Replacements in a minibinder against a bacterial TIGR00725 family protein

The target is a bacterial protein of the TIGR00725 family, or possibly one domain of it.

Target sequence: MRKKQVVVIGSSDETGFNDEARAIGRFIADRGYVLITGGRGGIMEAASRGASERGGTVIGIVPGDGLDEANRFCSIVIPTGMGHARNAINVLAADVIVAIGGKAGTLSEIAYARIHCKPLICCLFAGGWSAAFPEAAIDDYQGAPVVTARDVEETCRHIEKLA

The binder is a helical miniprotein of 80 residues.

Starting sequence: SRREKIEEALSDYPDFTEEQLEAFIAMAKVFLKRAKKQGIDEETLKAILDAQGADDFLEFVGMSEEEFIKIIKEILKEEQ

Structure prediction before any mutation:
Amino acid sequence: MRKKQVVVIGSSDETGFNDEARAIGRFIADRGYVLITGGRGGIMEAASRGASERGGTVIGIVPGDGLDEANRFCSIVIPTGMGHARNAINVLAADVIVAIGGKAGTLSEIAYARIHCKPLICCLFAGGWSAAFPEAAIDDYQGAPVVTARDVEETCRHIEKLA
Amino acid sequence: SRREKIEEALSDYPDFTEEQLEAFIAMAKVFLKRAKKQGIDEETLKAILDAQGADDFLEFVGMSEEEFIKIIKEILKEEQ
């Protein structure tokens, strides 16, 4: 039976929630789950670092064509050459998606998650589209559940329940 | 519903993928909520959009800032 795959999405250039993302990454690895991100910086790198610290498997699915594009904590790098279209691959790879902050790149991944019926955990503590999306759209839901998390501990409980 | 009103305002636009439509609806709902608090003049609407990281959103849906604002104004006008 394959390991469960947890996808973490978030901004590549926001640093305000790196400690939280790192703690979530550690939890994912401690449970024997595979961490998948877009392989870039910011939230993705912080989560990758947390999982790597615990010896977890970390997959970076990057938009360009080079192995060096990924942050240094990815144990497996998959270059796609697809640019923004790579976001669909990240989402399809998920048993559960954790959204932490984020700009419009994160919004596209959230949209893919809803269309492809992927469970989505929105981290309210990080602001951005992760916090804005449930407020705006939760009662118009079509597809898989969207749950919210107020802190790292609640996020991790949701991961365990939904993965 | 708010979703139905947003979809109606898009009836004259090119086919969005389901993902683009879902992203547009989410952005529009957040935008309308903030516009009700801050103001509906064009300068204020542009500032709200800039604060939400508009460039990546507009690229994803294939839309200009001016076109997005036009659609939002159309929705706001219909809600009167």

The site is mostly helical, spanning target residues Ala104 to Ile115 and Trp129 to Ile138, and the binder meets it mainly with its second and fourth helices. Below, residues numbered up to 80 are the binder's, and all higher numbers are the target's. Every structure is computed, and the effect of each change is inferred from how a prediction rates the interface, with nothing measured. Each mutant is compared with the parent sequence, meaning the best design so far.

1. What follows from arginine in place of Lys33 and glutamine in place of Phe57? Predicted binding is weaker, and the parent sequence stays. Lys33, on helix 2, forms a salt bridge with Glu135, while Phe57, on helix 4, grazes Ala104 and Leu107. The mutant cannot be placed reliably, so its contacts are unknown. Arginine keeps the charge, which makes a polar glutamine beside nonpolar residues the likelier cause, though neither replacement is isolated.

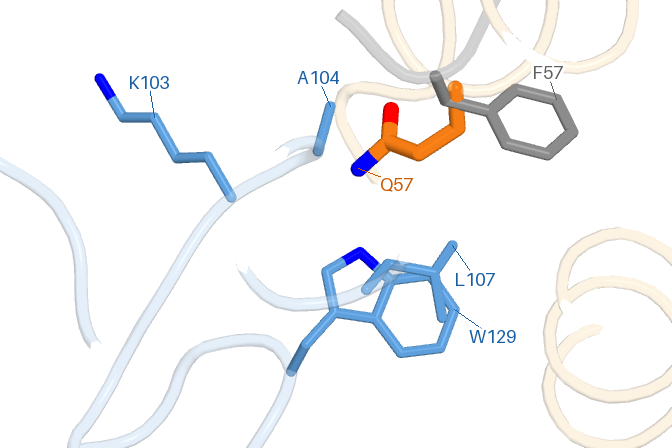
Glutamine in place of Phe57 near Lys103, Ala104, Leu107 and Trp129, with the old side chain gray, the new one orange and the target's residues blue. Here and below, any dashes link polar atoms that lie close in one sampled model; only those that persist from model to model count as bonds in the text.

2. How does the binder fare with leucine in place of Met27 and tryptophan in place of Phe57? Predicted binding is about the same, so neither is kept. Met27 on helix 2 touches Leu107 and Trp129, but leucine reaches only Trp129. Trp57 rests on Ala104. Elsewhere Arg34 gains a salt bridge to Glu135, while Glu19 loses its hydrogen bond to His116, Glu22 its packing against Arg114 and Val30 its contact with Trp129. Gains and losses may cancel.

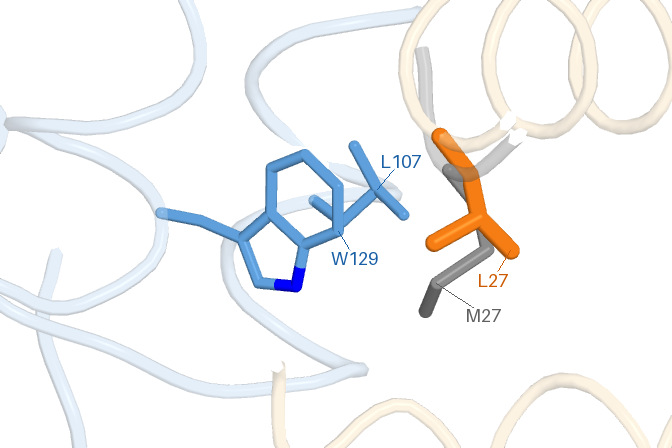
Leucine in place of Met27, beside Leu107 and Trp129.

3. What about leucine in place of Gln52, alone? This mutant is a poorer predicted binder and is dropped. Gln52, on helix 3, only brushes Trp129. Leucine might seem a natural partner for an aromatic ring, but no dependable binding mode emerges, and the old contact does not explain why.

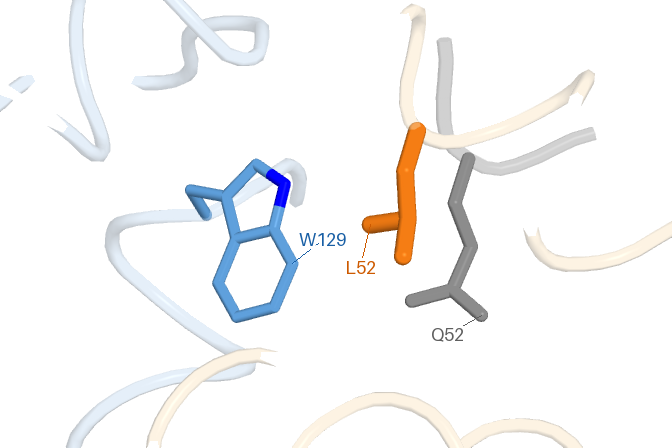
Leucine in place of Gln52 near Trp129, with the mutant laid onto the earlier design's pose.

4. What happens with glutamine in place of Glu22 and glycine in place of Gln52? Predicted binding weakens, and the parent sequence stands. Glu22 on helix 2 lies against Ala111 and forms a salt bridge with Arg114. Glutamine removes that charge, and glycine tends to loosen helices. Either could be responsible, and the mutant's position is too uncertain to tell.

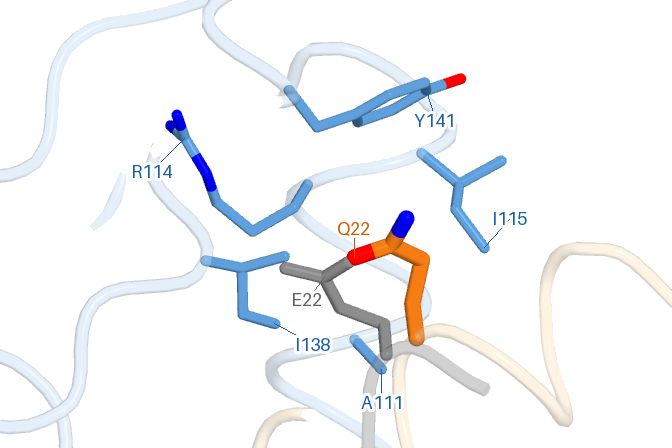
Glutamine in place of Glu22, with Ala111, Arg114, Ile115, Ile138 and Tyr141.

5. What does tyrosine in place of Ala23 do? It makes a poorer predicted binder, which is set aside. Ala23 points from helix 2 at Leu107. The mutant has no trustworthy placement, but a broad, rigid ring may simply not fit between the closely apposed helices.

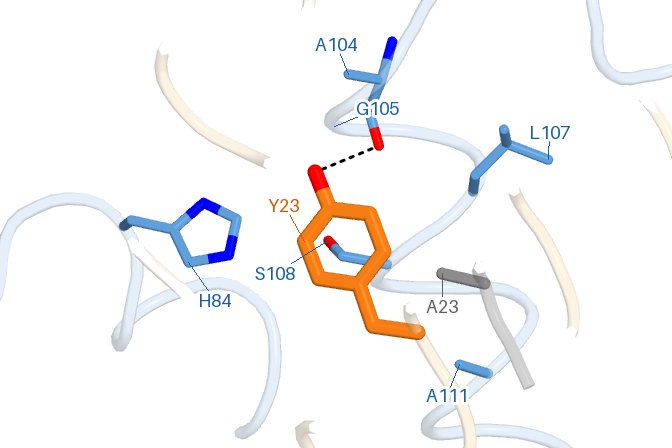
Tyrosine in place of Ala23, among Ala104, Gly105, Leu107, Ser108 and Ala111.

6. How do arginine in place of Glu19 and leucine in place of Met27 perform together? Predicted binding is weaker, and both are discarded. Glu19 on helix 2 lies against Tyr112 and Ile115 and hydrogen bonds to His116. The new contacts are unresolved. Since Leu27 is tolerated in mutant 2, suspicion falls on the long, charged arginine beside a largely nonpolar patch.

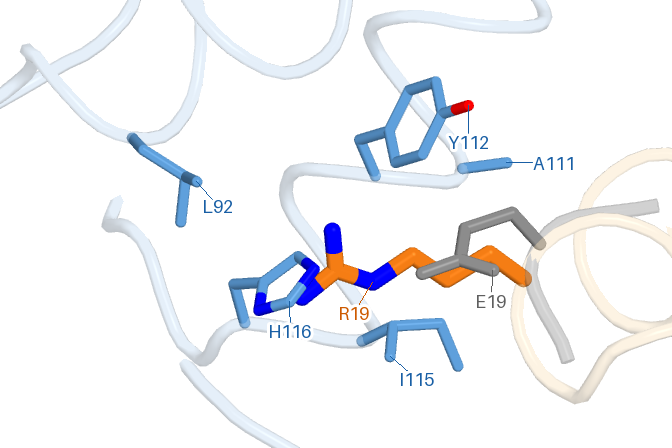
Arginine in place of Glu19 near Ala111, Tyr112, Ile115 and His116, with the mutant laid onto the earlier design's pose.

7. What comes of serine in place of Glu22 with arginine in place of Glu59? The result is a poorer predicted binder with no settled position, and it is not kept. Serine cannot form the salt bridge with Arg114, and the charge is reversed at Glu59, which skims His84 from helix 4. Both mutants that neutralize Glu22 lose ground, hinting that the acid helps, but each carries a second replacement.

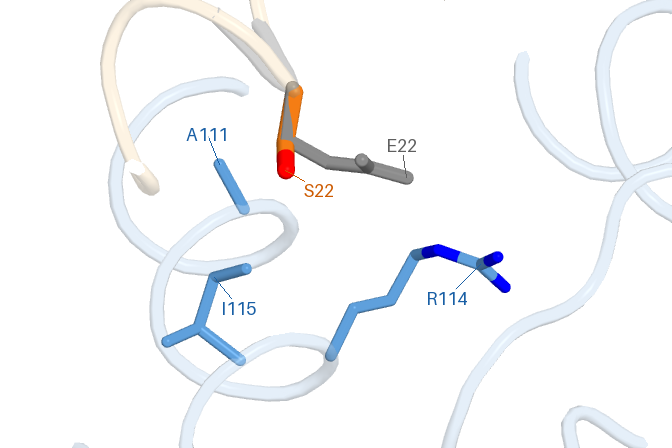
Serine in place of Glu22 near Ala111, Arg114 and Ile115, with the mutant laid onto the earlier design's pose.

8. What is the effect of aspartate in place of Glu19? Predicted binding is weaker, so glutamate remains. No reliable complex is obtained. Aspartate is one carbon shorter, and plausibly holds its charge nearer Tyr112 and Ile115 while offering them less hydrocarbon to lie against.

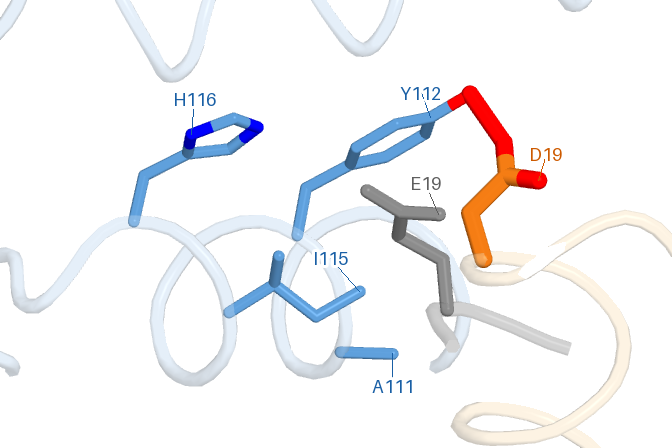
Aspartate in place of Glu19, with Ala111, Tyr112, Ile115 and His116.

9. And histidine in place of Glu19, with methionine in place of Phe60? This is a poorer predicted binder, and the parent sequence is retained. Phe60 on helix 4 sits against Ser108 and Tyr112. Histidine's polar ring may suit the patch around Ile115 badly, but the placement is uncertain and the two effects cannot be separated.

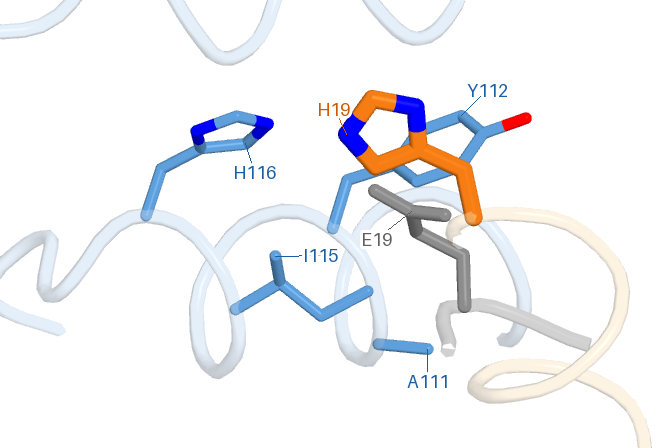
Histidine in place of Glu19, with Ala111, Tyr112, Ile115 and His116.

10. What changes with valine in place of Lys29? Predicted binding is essentially unchanged, and lysine stays. Valine preserves this helix 2 position's contact with Ala136 but gives up the salt bridge to Asp140. Lys33 also trades its salt bridge with Glu135 for a hydrogen bond to that residue's backbone. These ion pairs appear to contribute little, as is common where water competes for the charges.

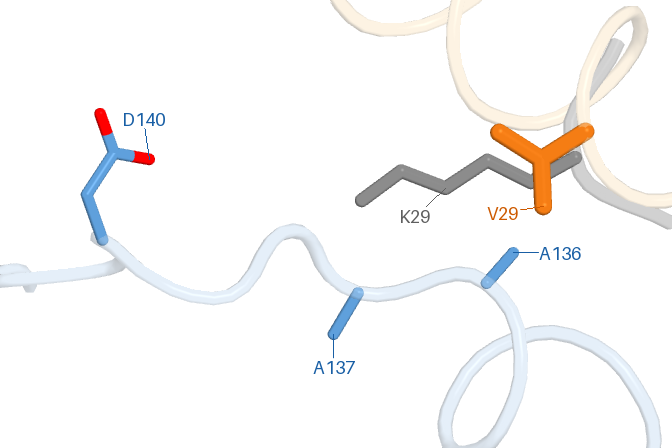
Valine in place of Lys29, near Ala136, Ala137 and Asp140.

11. What results from valine in place of Glu19? Predicted binding is stronger, and this mutant becomes the parent sequence. Valine forgoes the hydrogen bond to His116, keeps Tyr112 and Ile115, and adds Ala111. Lys33 shifts from its salt bridge to the backbone of Glu135, while Arg34 pairs with that residue's charge. Given the results with arginine, aspartate and histidine, the patch seems to prefer a compact, nonpolar side chain.

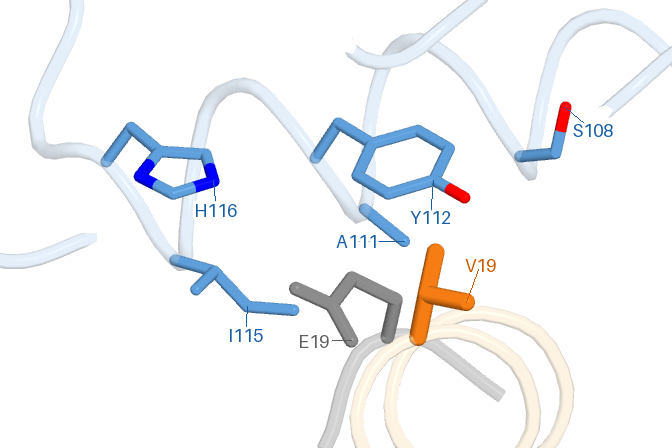
Valine in place of Glu19, with Ser108, Ala111, Tyr112, Ile115 and His116.

12. How does the design respond to methionine in place of Ala23 and arginine in place of Lys33? It is a far better predicted binder, and both are carried forward. Where alanine touches only Leu107, methionine also reaches Ala104 and Ser108, perhaps bending into space that tyrosine cannot fit. Arg33 stays against Glu135 without the backbone hydrogen bond. Asp56 gains a hydrogen bond to the backbone of Ala104, and Phe60 meets that residue too, while Val19 leaves Ala111 and Ile115 and Met27 leaves Leu107. The contacts point toward methionine, but the credit belongs to the pair.

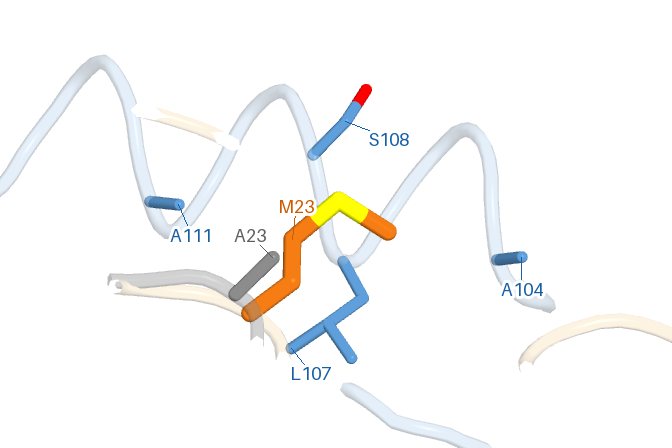
Methionine in place of Ala23, with Ala104, Leu107, Ser108 and Ala111.

13. What do leucine in place of Gln52 and alanine in place of Phe57 bring? Predicted binding is stronger, giving a new parent sequence. Leu52 lightly touches Ala132 as well as Trp129, and Ala57 sits against Ala104, which phenylalanine only grazes. Met27 regains Leu107 as Met23 leaves Ala104. A small side chain may let helix 4 settle closer. Leu52 alone weakens predicted binding in mutant 3, so its effect seems to depend on its surroundings.

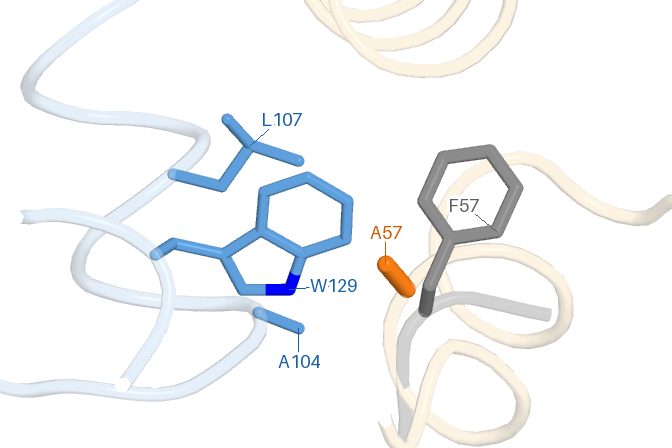
Alanine in place of Phe57, near Ala104, Leu107 and Trp129.

14. What about alanine in place of Phe31 with methionine in place of Phe60? The mutant is a better predicted binder and takes over as the parent sequence. Position 31 on helix 2 makes no consistent target contact either way, so any effect there is probably indirect. Phe60 lies against Ser108, whereas the more flexible Met60 rests on Ala104. Neither replacement is isolated, though Met60's presence here casts more suspicion on histidine in mutant 9.

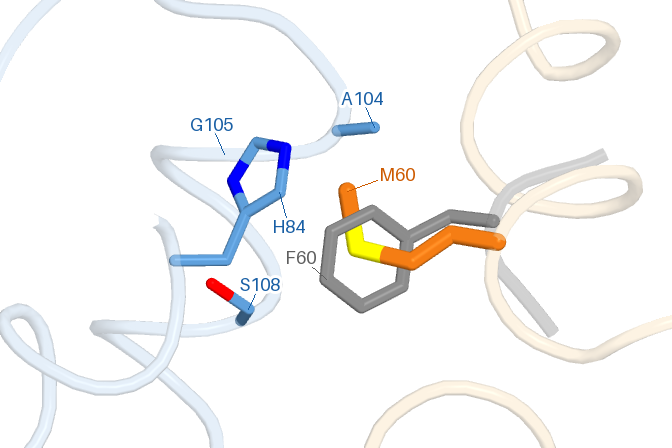
Methionine in place of Phe60, with His84, Ala104, Gly105 and Ser108.

15. What follows from aspartate in place of Glu18 and leucine in place of Met63? Predicted binding hardly moves, and neither is adopted. Glu18 on helix 2 leans on Ile115, which the shorter aspartate just reaches, and loop position 63 stays clear of the target. Asp56 loses its hydrogen bond to Ala104, so neither that bond nor close packing at position 18 looks essential.

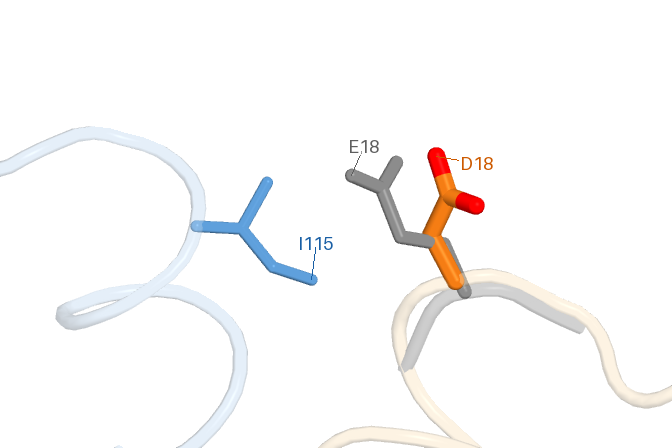
Aspartate in place of Glu18, beside Ile115.

16. How does the binder do with valine in place of both Phe24 and Ile72? It is a comparable predicted binder, and the parent sequence stays. These positions, on helices 2 and 5, have no lasting contact with the target before or after, which probably explains why smaller side chains matter little.

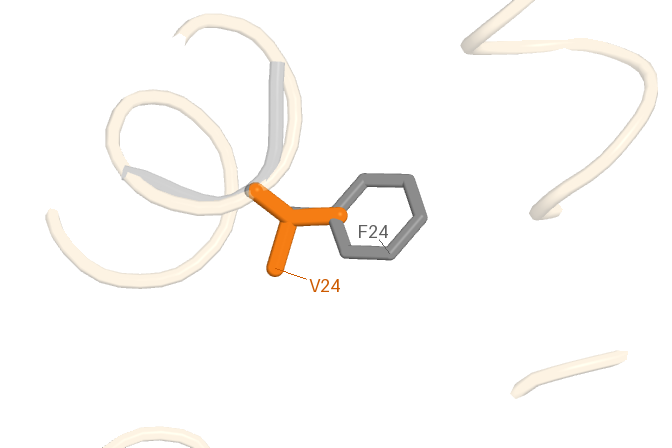
Valine in place of Phe24, with no target residue close enough to draw.

17. What happens with lysine in place of Gln38 and methionine in place of Glu78? Predicted binding stays about level, so neither is kept. These also lie on helices 2 and 5 without engaging the target, and the altered charges find no partner across the interface.

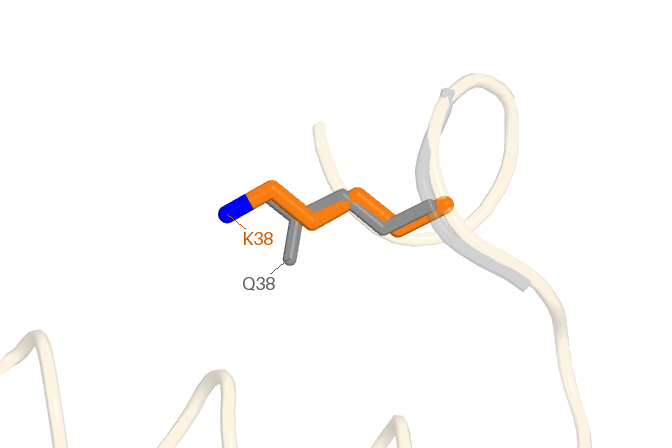
Lysine in place of Gln38, with no target residue close enough to draw.

18. What is the outcome of alanine in place of Glu18 and tryptophan in place of Arg33? Predicted binding is weaker, and the parent sequence stands. Alanine only skims Ile115. Arg33 lies along Glu135 and Ile138, whereas tryptophan touches Glu135 and Ala136. Val30 shifts from Glu135 and Ala136 to Ala132 and Phe133, and Lys29 loses Ala136. Since looser contact at position 18 is tolerated in mutant 15, the bulky ring displacing its neighbors is the likelier cause, though unproven.

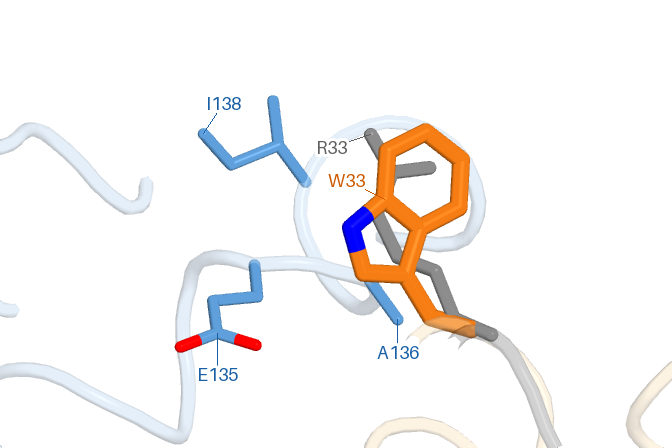
Tryptophan in place of Arg33, with Glu135, Ala136 and Ile138.

The best design is mutant 14, a far better predicted binder than the start, with a confidently modelled interface. It carries Val19, Met23, Ala31, Arg33, Leu52, Ala57 and Met60.

Final sequence: SRREKIEEALSDYPDFTEVQLEMFIAMAKVALRRAKKQGIDEETLKAILDALGADDALEMVGMSEEEFIKIIKEILKEEQ

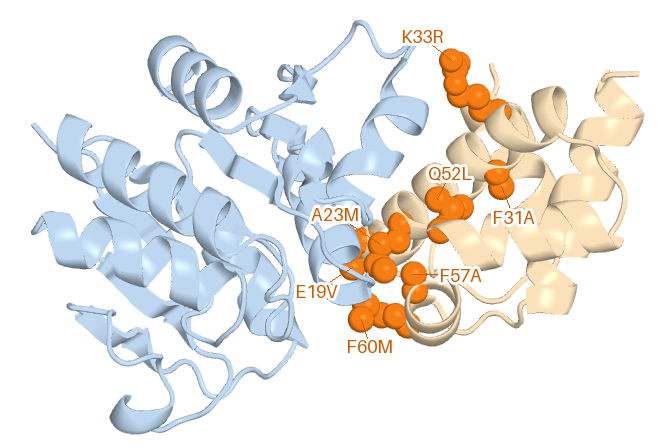
The whole final complex, with the target pale blue, the binder pale orange and the side chains that differ from the start as orange spheres.

The predictions favor a binder whose second helix lays a mostly nonpolar face across the site. Position 19 does best with a compact hydrophobic side chain near Ser108 and Tyr112, the only gain traced to a single replacement. Flexible methionines at 23 and 27 cover Leu107, Ser108 and Trp129, with Ala26 against Phe133 and Val30 against Glu135 and Ala136. At the edges, the predictions favor keeping Glu22 by Ala111 and Ile115, and the long, basic Arg33 and Arg34 by Glu135. Helix 4 closes around Ala104 through Asp56, a small residue at 57 and a flexible one at 60, while Leu52 meets Trp129, although these replacements succeed only in combination.

The predictions argue against charged or polar side chains at 19 and a large ring at 23. Less certainly, they disfavor removing the acid at 22, glutamine at 57 and tryptophan at 33. The salt bridge from position 29 appears dispensable, and the replacements tried at 24, 38, 63, 72 and 78 offer no predicted benefit.